Target, a T9SS type A sorting domain-containing protein from a Bacteroidota bacterium (possibly one domain of it): MYSIIDPEKTYDNANICLSQGILYRTQNNQISNSGFLIFPNPAYDNLHINFEIEDDQRATLLIQNGIGQVVQEEILMGSVKERIFNIQNLSNGVYTVKMRLNNEIIHQEKLVILR

Starting binder, an antibody Fv with a heavy chain (H:) and a light chain (L:): VH: DVQLQESGPSLVKPSQTLSLTCSVTGDSINYDYWSWIRKFPGNRLEYMGYVSESGITQYNPSLKSRISITRDTSKNQYYLDLNSVTTEDTATYYCANYSGDYWGQGTLVTVSA VL: DIVLTQSPATLSVTPGNSVSLSCRASQSIKKDLHWYQQKSHESPRLLIKFATKLHSGIPSRFSGSGSGTDFTLSINSVETEDFGMYFCQQIYEELQTFGGGTKLEIK

Binder residues carry the prefix H: or L:, target residues carry none, and numbering runs sequentially along each chain. Every structure and every effect on binding described here comes from a computer model; nothing is measured at the bench.

The site is a strand surface with loops at its edges. Arg58, Gln72, Glu73, Glu74, Ile75, Met77 and Arg100 lie in strands, while Asp56, Val70 and Ser79 lie in loops. Greasy Ile75 and Met77 thus sit among charged neighbors. In the starting design, the heavy chain covers Arg58, Glu73 and Ile75: H:Asp32 forms a salt bridge with Arg58, H:Tyr33 and H:Ser52 hydrogen-bond to Glu73, and H:Glu53 pairs with Arg100. The light chain reaches Met77, Asp56 and Ser79.

Problem: The first mutant has lysine in place of H:Gln58, in CDR-H2. The glutamine has no lasting contact with the target. What can a positive charge do here?

Solution: The mutant ranks better and becomes the best design so far. Yet H:Lys58 shows no steady contact either, and H:Ser52 loses its packing against Glu73, so the contacts do not explain the gain. A positive charge may simply suit a surface that carries Glu73 and Glu74.

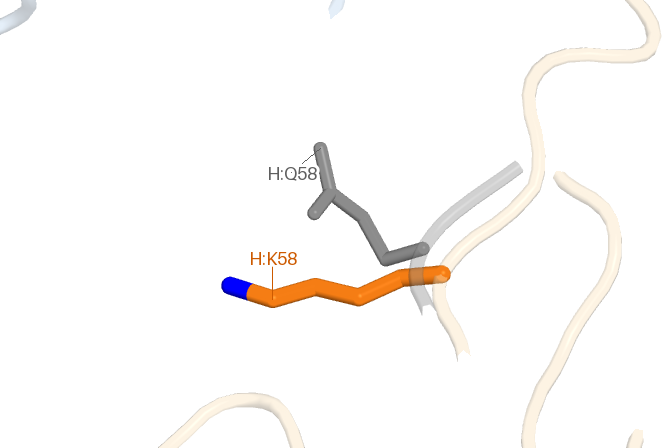
Lysine in place of H:Gln58, with the old side chain gray and the new one orange; no target residue (these are blue in the close-ups) is near enough to be drawn. Throughout, dashed lines are the polar contacts of just the one model drawn; a bond that most other predictions lack is treated as absent in the text.

Problem: Next comes asparagine in place of L:Tyr92, in CDR-L3. The tyrosine lies against the target's Val80. Can a small polar side chain stand in for it?

Solution: This mutation is predicted to impair binding, and the best design so far keeps its tyrosine. L:Asn92 only grazes Met77 and Ser79. Asparagine probably offers too little nonpolar surface to replace an aromatic ring beside valine.

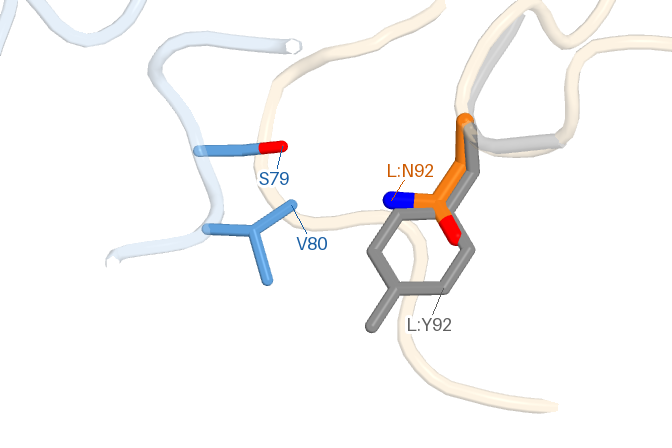
Asparagine in place of L:Tyr92, near the target's Ser79 and Val80.

Problem: Arginine now takes the place of L:Asp32, in CDR-L1. The aspartate hydrogen-bonds to the target's Ser79. What follows when a short acid becomes a long base?

Solution: The mutant ranks far worse and is dropped. The model no longer places the binder reliably, so there are no new contacts to interpret. The mutation changes both size and charge, and either could be to blame.

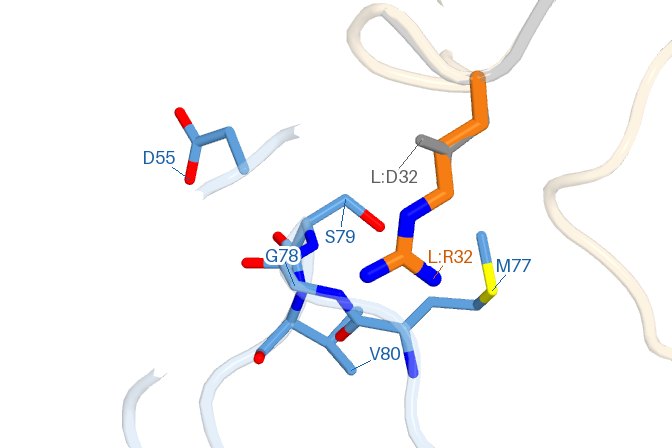
Arginine in place of L:Asp32, laid onto the earlier design's pose, with the target's Asp55, Met77, Gly78, Ser79 and Val80.

Problem: Another mutant has arginine in place of L:Lys30, also in CDR-L1. The lysine rests against Ser79 and hydrogen-bonds to that residue's backbone. Is one positive side chain as good as another?

Solution: Binding is predicted to be impaired, so the lysine stays. L:Arg30 lies against Ser79 and Val80, but the hydrogen bond is gone. Since the charge is unchanged, charge alone does not seem to decide the matter; the contacts do not settle what does.

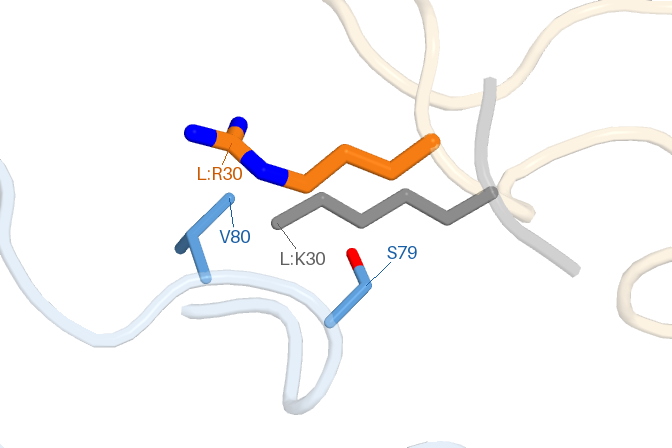
Arginine in place of L:Lys30, near the target's Ser79 and Val80.

Problem: Three mutations arrive together: glycine in place of H:Ser54 and methionine in place of H:Ile56, both in CDR-H2, and threonine in place of L:Glu94, in CDR-L3. H:Ser54 touches Val70 and hydrogen-bonds to Glu73 through both its backbone and its side chain. H:Ile56 covers Gln72 and Glu73, and L:Glu94 sits near Glu74, a like charge. How does the trio fare?

Solution: The mutant ranks worse, and none of the three is kept. H:Gly54 retains only the backbone hydrogen bond, H:Met56 shifts to Val71 and Glu73, and L:Thr94 rests on Ile75 with the charge clash removed. The loss of serine's side-chain contacts may contribute, but this mutant cannot separate the three effects.

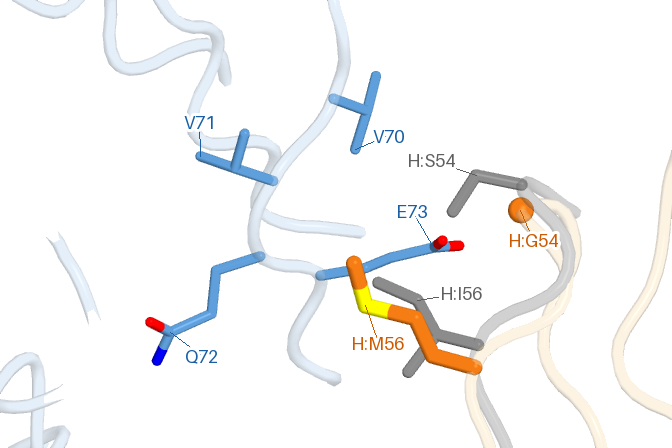
Methionine in place of H:Ile56 and glycine in place of H:Ser54, near the target's Val70, Val71, Gln72 and Glu73.

Problem: Leucine is tried alone in place of H:Ile56. The isoleucine lies along Gln72 and Glu73. Does the branching of this greasy side chain matter?

Solution: Hardly, by this prediction: the mutant ranks about level, and isoleucine remains in the best design so far. H:Leu56 touches the same two residues, as might be expected from a side chain of similar size and polarity.

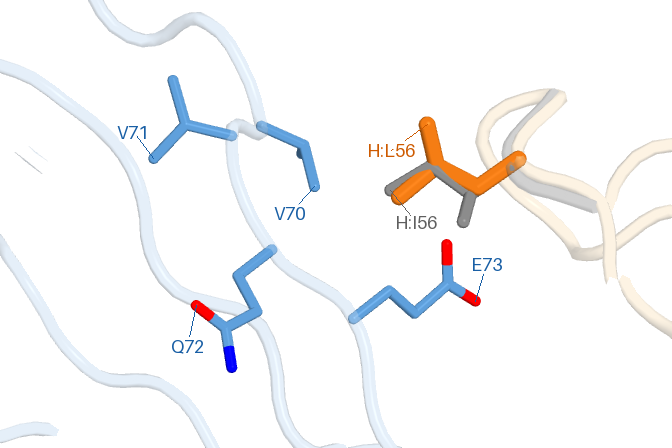
Leucine in place of H:Ile56, near the target's Val70, Val71, Gln72 and Glu73.

Problem: Arginine replaces H:Ser54, the small CDR-H2 residue that contacts Val70 and hydrogen-bonds to Glu73. Could a positive charge beside that glutamate do more?

Solution: It ranks far worse, and serine stays. The model gives no dependable placement for the complex. The opposite charge of Glu73 is evidently no rescue; the likelier trouble is the size of arginine where serine fits closely.

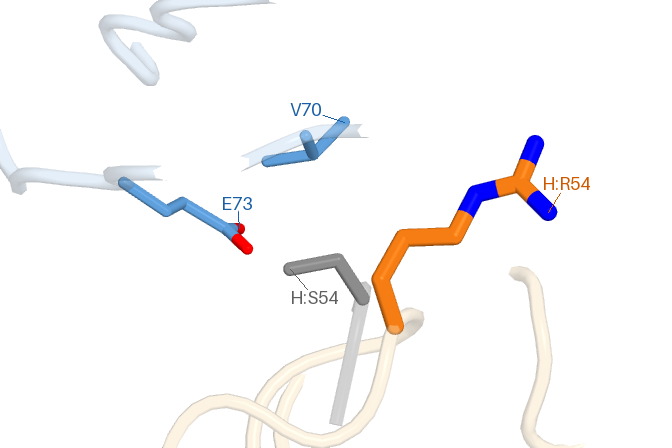
Arginine in place of H:Ser54, laid onto the earlier design's pose, with the target's Val70 and Glu73.

Problem: At the same position, tryptophan goes in place of H:Ser54. Here the bulk is aromatic and uncharged. Does that suit the neighborhood of Val70 better?

Solution: Again the predicted damage is large, and the best design so far is unchanged. No trustworthy pose emerges. With a charged and an uncharged side chain both failing, size looks like the shared problem.

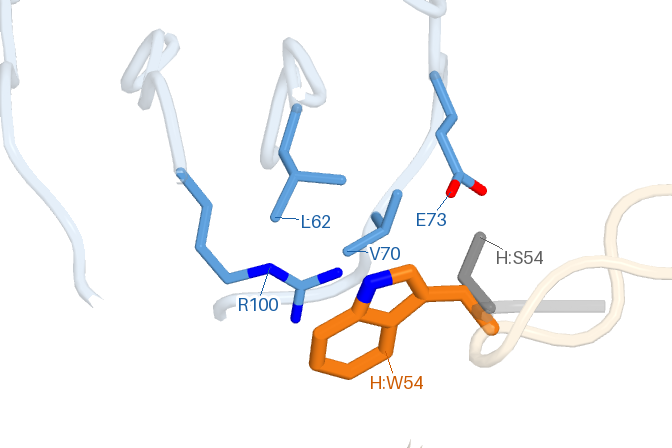
Tryptophan in place of H:Ser54, near the target's Leu62, Val70, Glu73 and Arg100.

Problem: Leucine takes the place of L:Ile91, in CDR-L3. The isoleucine rests on the target's Met77. Will a close relative do the same job?

Solution: The two rank about equally, so isoleucine is retained. L:Leu91 touches Met77 only lightly, yet the prediction hardly moves. Both side chains are nonpolar and alike in size, which may be enough at this spot.

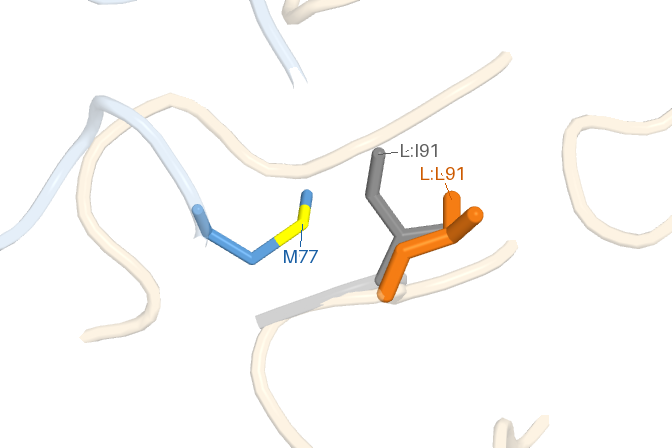
Leucine in place of L:Ile91, near the target's Met77.

Problem: In CDR-H3, aspartate is placed where H:Ser99 stood. The serine makes only slight contact with Arg58. What might an acid add?

Solution: Binding is predicted to improve, and H:Asp99 is carried forward in a new best design so far. It forms a salt bridge with Arg58. The likely reason is plain: a negative side chain now faces a positive one.

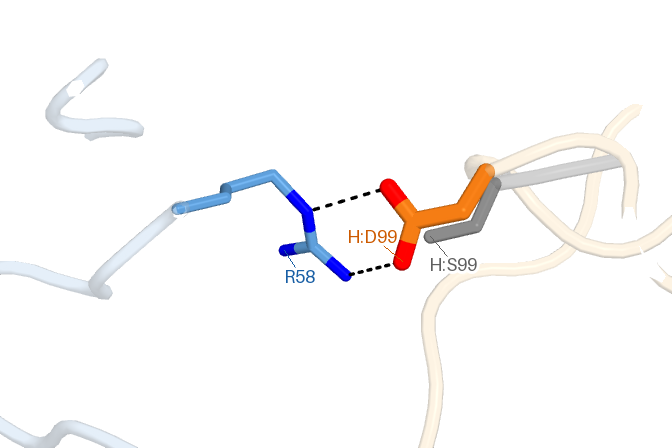
Aspartate in place of H:Ser99, near the target's Arg58.

Problem: L:Lys30 is revisited, this time with phenylalanine in its place. In the current best design the lysine touches Ser79 but no longer shows its hydrogen bond. Does the position need a charge at all?

Solution: Apparently not, since the mutant ranks about the same; lysine is kept. L:Phe30 also lies against Ser79. Contact there seems to be possible without a positive charge, though this does not explain why arginine ranks worse.

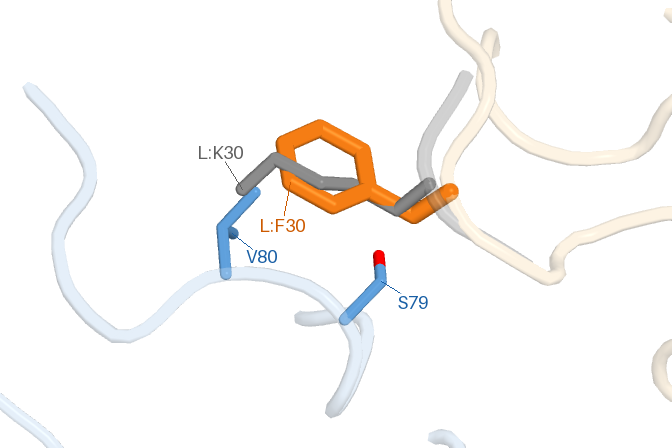
Phenylalanine in place of L:Lys30, near the target's Ser79 and Val80.

Problem: Three mutations come together once more: alanine in place of H:Ser54, aspartate in place of H:Tyr98 in CDR-H3, and tyrosine in place of L:Glu94. The serine touches Val70 and hydrogen-bonds to Glu73, the tyrosine covers Arg58 and Ile75, and L:Glu94 rests on Ile75 while sitting near the like charge of Glu74. Is the exchange worthwhile?

Solution: The mutant ranks worse, and all three are discarded. H:Ala54 keeps Val70 but loses the hydrogen bond. H:Asp98 gains a salt bridge with Arg58 but gives up Ile75, while H:Asp32 loses its own salt bridge with Arg58. L:Tyr94 has no steady contact. One acid may merely be replacing another at Arg58, but the blame cannot be divided among the mutations.

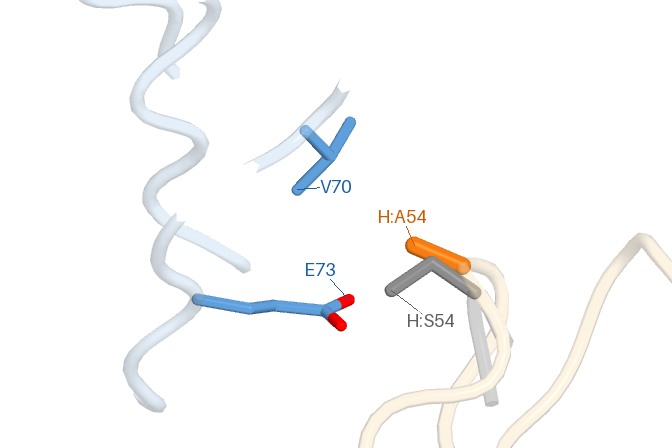
Alanine in place of H:Ser54, near the target's Val70 and Glu73.

Problem: Tyrosine is put in place of L:Phe50, in CDR-L2. The phenylalanine lies against Asp56 and Met77. What does an added hydroxyl change?

Solution: Little, according to the model. The mutant is on a par with the best design so far, which keeps phenylalanine. L:Tyr50 meets the same two residues, so the shared aromatic ring probably does most of the work.

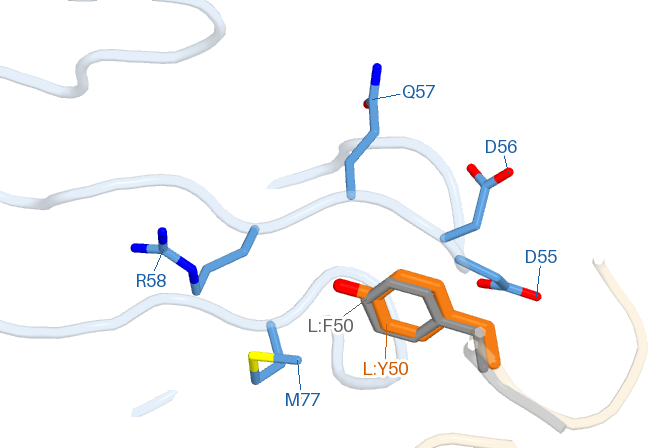
Tyrosine in place of L:Phe50, near the target's Asp55, Asp56, Gln57, Arg58 and Met77.

Problem: One mutant combines phenylalanine in place of H:Tyr33 in CDR-H1, asparagine in place of L:Lys31 in CDR-L1, and phenylalanine in place of L:Glu94. H:Tyr33 hydrogen-bonds to Glu73 and covers Glu73 and Ile75. L:Lys31 has no steady contact, and L:Glu94 touches Ile75 near the like-charged Glu74. What is the net effect?

Solution: It ranks better, and all three mutations enter the new best design so far. H:Phe33 loses the hydrogen bond but rests against Thr60, Glu73 and Ile75. L:Asn31 hydrogen-bonds to the backbone of Asp55, and L:Phe94 just brushes Ile75. Removing a negative charge near Glu74 may help, but the gain belongs to the group.

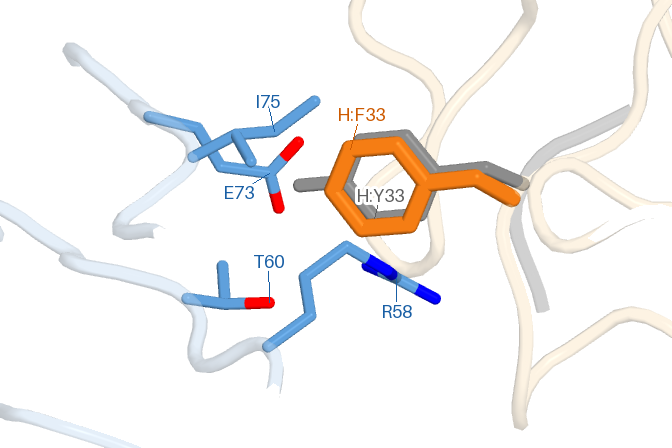
Phenylalanine in place of H:Tyr33, near the target's Arg58, Thr60, Glu73 and Ile75.

Problem: Tryptophan in place of H:Ser54 returns, now in the improved background. The serine still touches Val70 and hydrogen-bonds to Glu73. Does the new setting accommodate the bulk?

Solution: Only in part: the mutant still ranks worse, and serine stays. This time H:Trp54 is placed against Leu62, Val70 and Glu73, but serine's hydrogen bond is missing. More contact area evidently does not make up for a poor exchange of small for large.

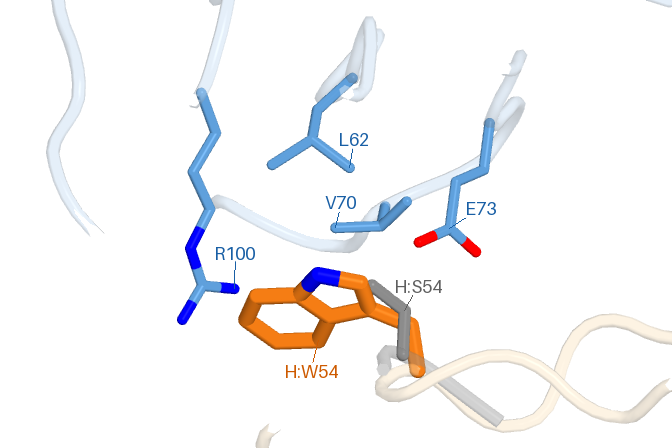
Tryptophan in place of H:Ser54, near the target's Leu62, Val70, Glu73 and Arg100.

Problem: Glutamate alone goes in place of H:Tyr98, which covers Arg58 and Ile75. Can an acid facing arginine replace the ring?

Solution: Binding is predicted to be impaired, and tyrosine remains. H:Glu98 only skims Arg58 and Ile75, though L:Asp32 gains contact with Met77. A charged side chain is probably a poor partner for Ile75, and Arg58 already has H:Asp32 and H:Asp99.

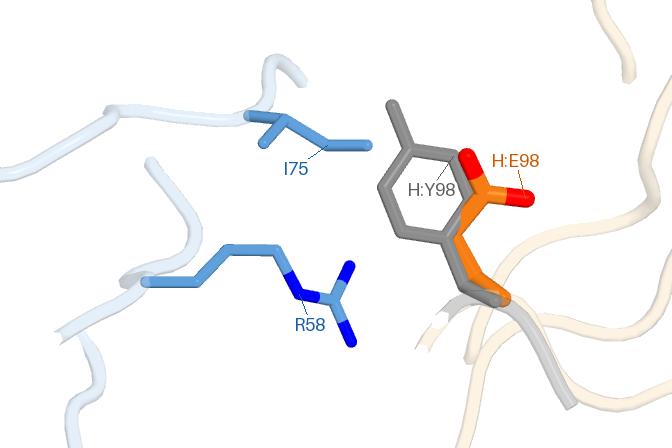
Glutamate in place of H:Tyr98, near the target's Arg58 and Ile75.

The best design overall therefore carries H:Phe33, H:Lys58, H:Asp99, L:Asn31 and L:Phe94. It ranks far better than the starting design, and the model is confident of its interface. There, H:Lys58 forms a salt bridge with Glu74, a contact not seen when the lysine first appeared.

Final binder, heavy and light chains: VH: DVQLQESGPSLVKPSQTLSLTCSVTGDSINYDFWSWIRKFPGNRLEYMGYVSESGITKYNPSLKSRISITRDTSKNQYYLDLNSVTTEDTATYYCANYDGDYWGQGTLVTVSA VL: DIVLTQSPATLSVTPGNSVSLSCRASQSIKNDLHWYQQKSHESPRLLIKFATKLHSGIPSRFSGSGSGTDFTLSINSVETEDFGMYFCQQIYEFLQTFGGGTKLEIK

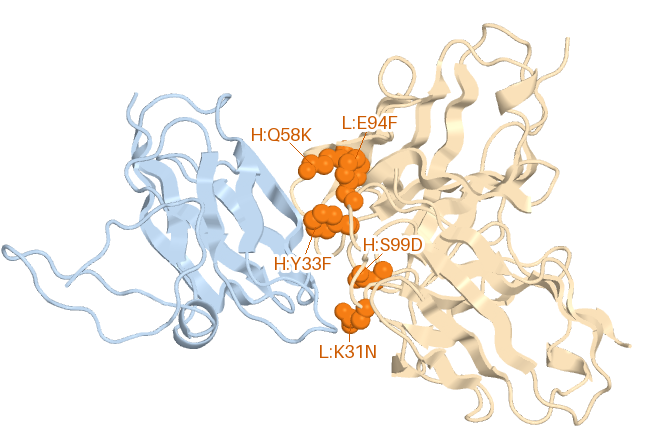
The whole final complex, with the target pale blue, the binder pale orange, and the side chains that differ from the start shown as orange spheres.

What the predictions favor for this target is a greasy center ringed by matched charges. Over Ile75 they favor aromatic side chains at H:33, H:50 and H:98; an acid at H:98 ranks worse alone and also in a group. Arg58 wants acids at H:32 and H:99, and Arg100 pairs with H:Glu53. Near Glu73 and Glu74, lysine at H:58 is favored, and H:54 should stay a serine: arginine and tryptophan rank worse there, as do the groups containing glycine or alanine. H:56 accepts isoleucine or leucine. On the light chain, Met77 is served by phenylalanine or tyrosine at L:50 and by isoleucine or leucine at L:91, while Val80 favors tyrosine over asparagine at L:92. Aspartate should stay at L:32, beside Ser79; L:30 tolerates lysine or phenylalanine but not arginine. Phenylalanine at H:33 and L:94 and asparagine at L:31 are favored only as a set, so their separate worth remains open. Above all, avoid bulk at H:54 and the loss of nonpolar cover over Ile75.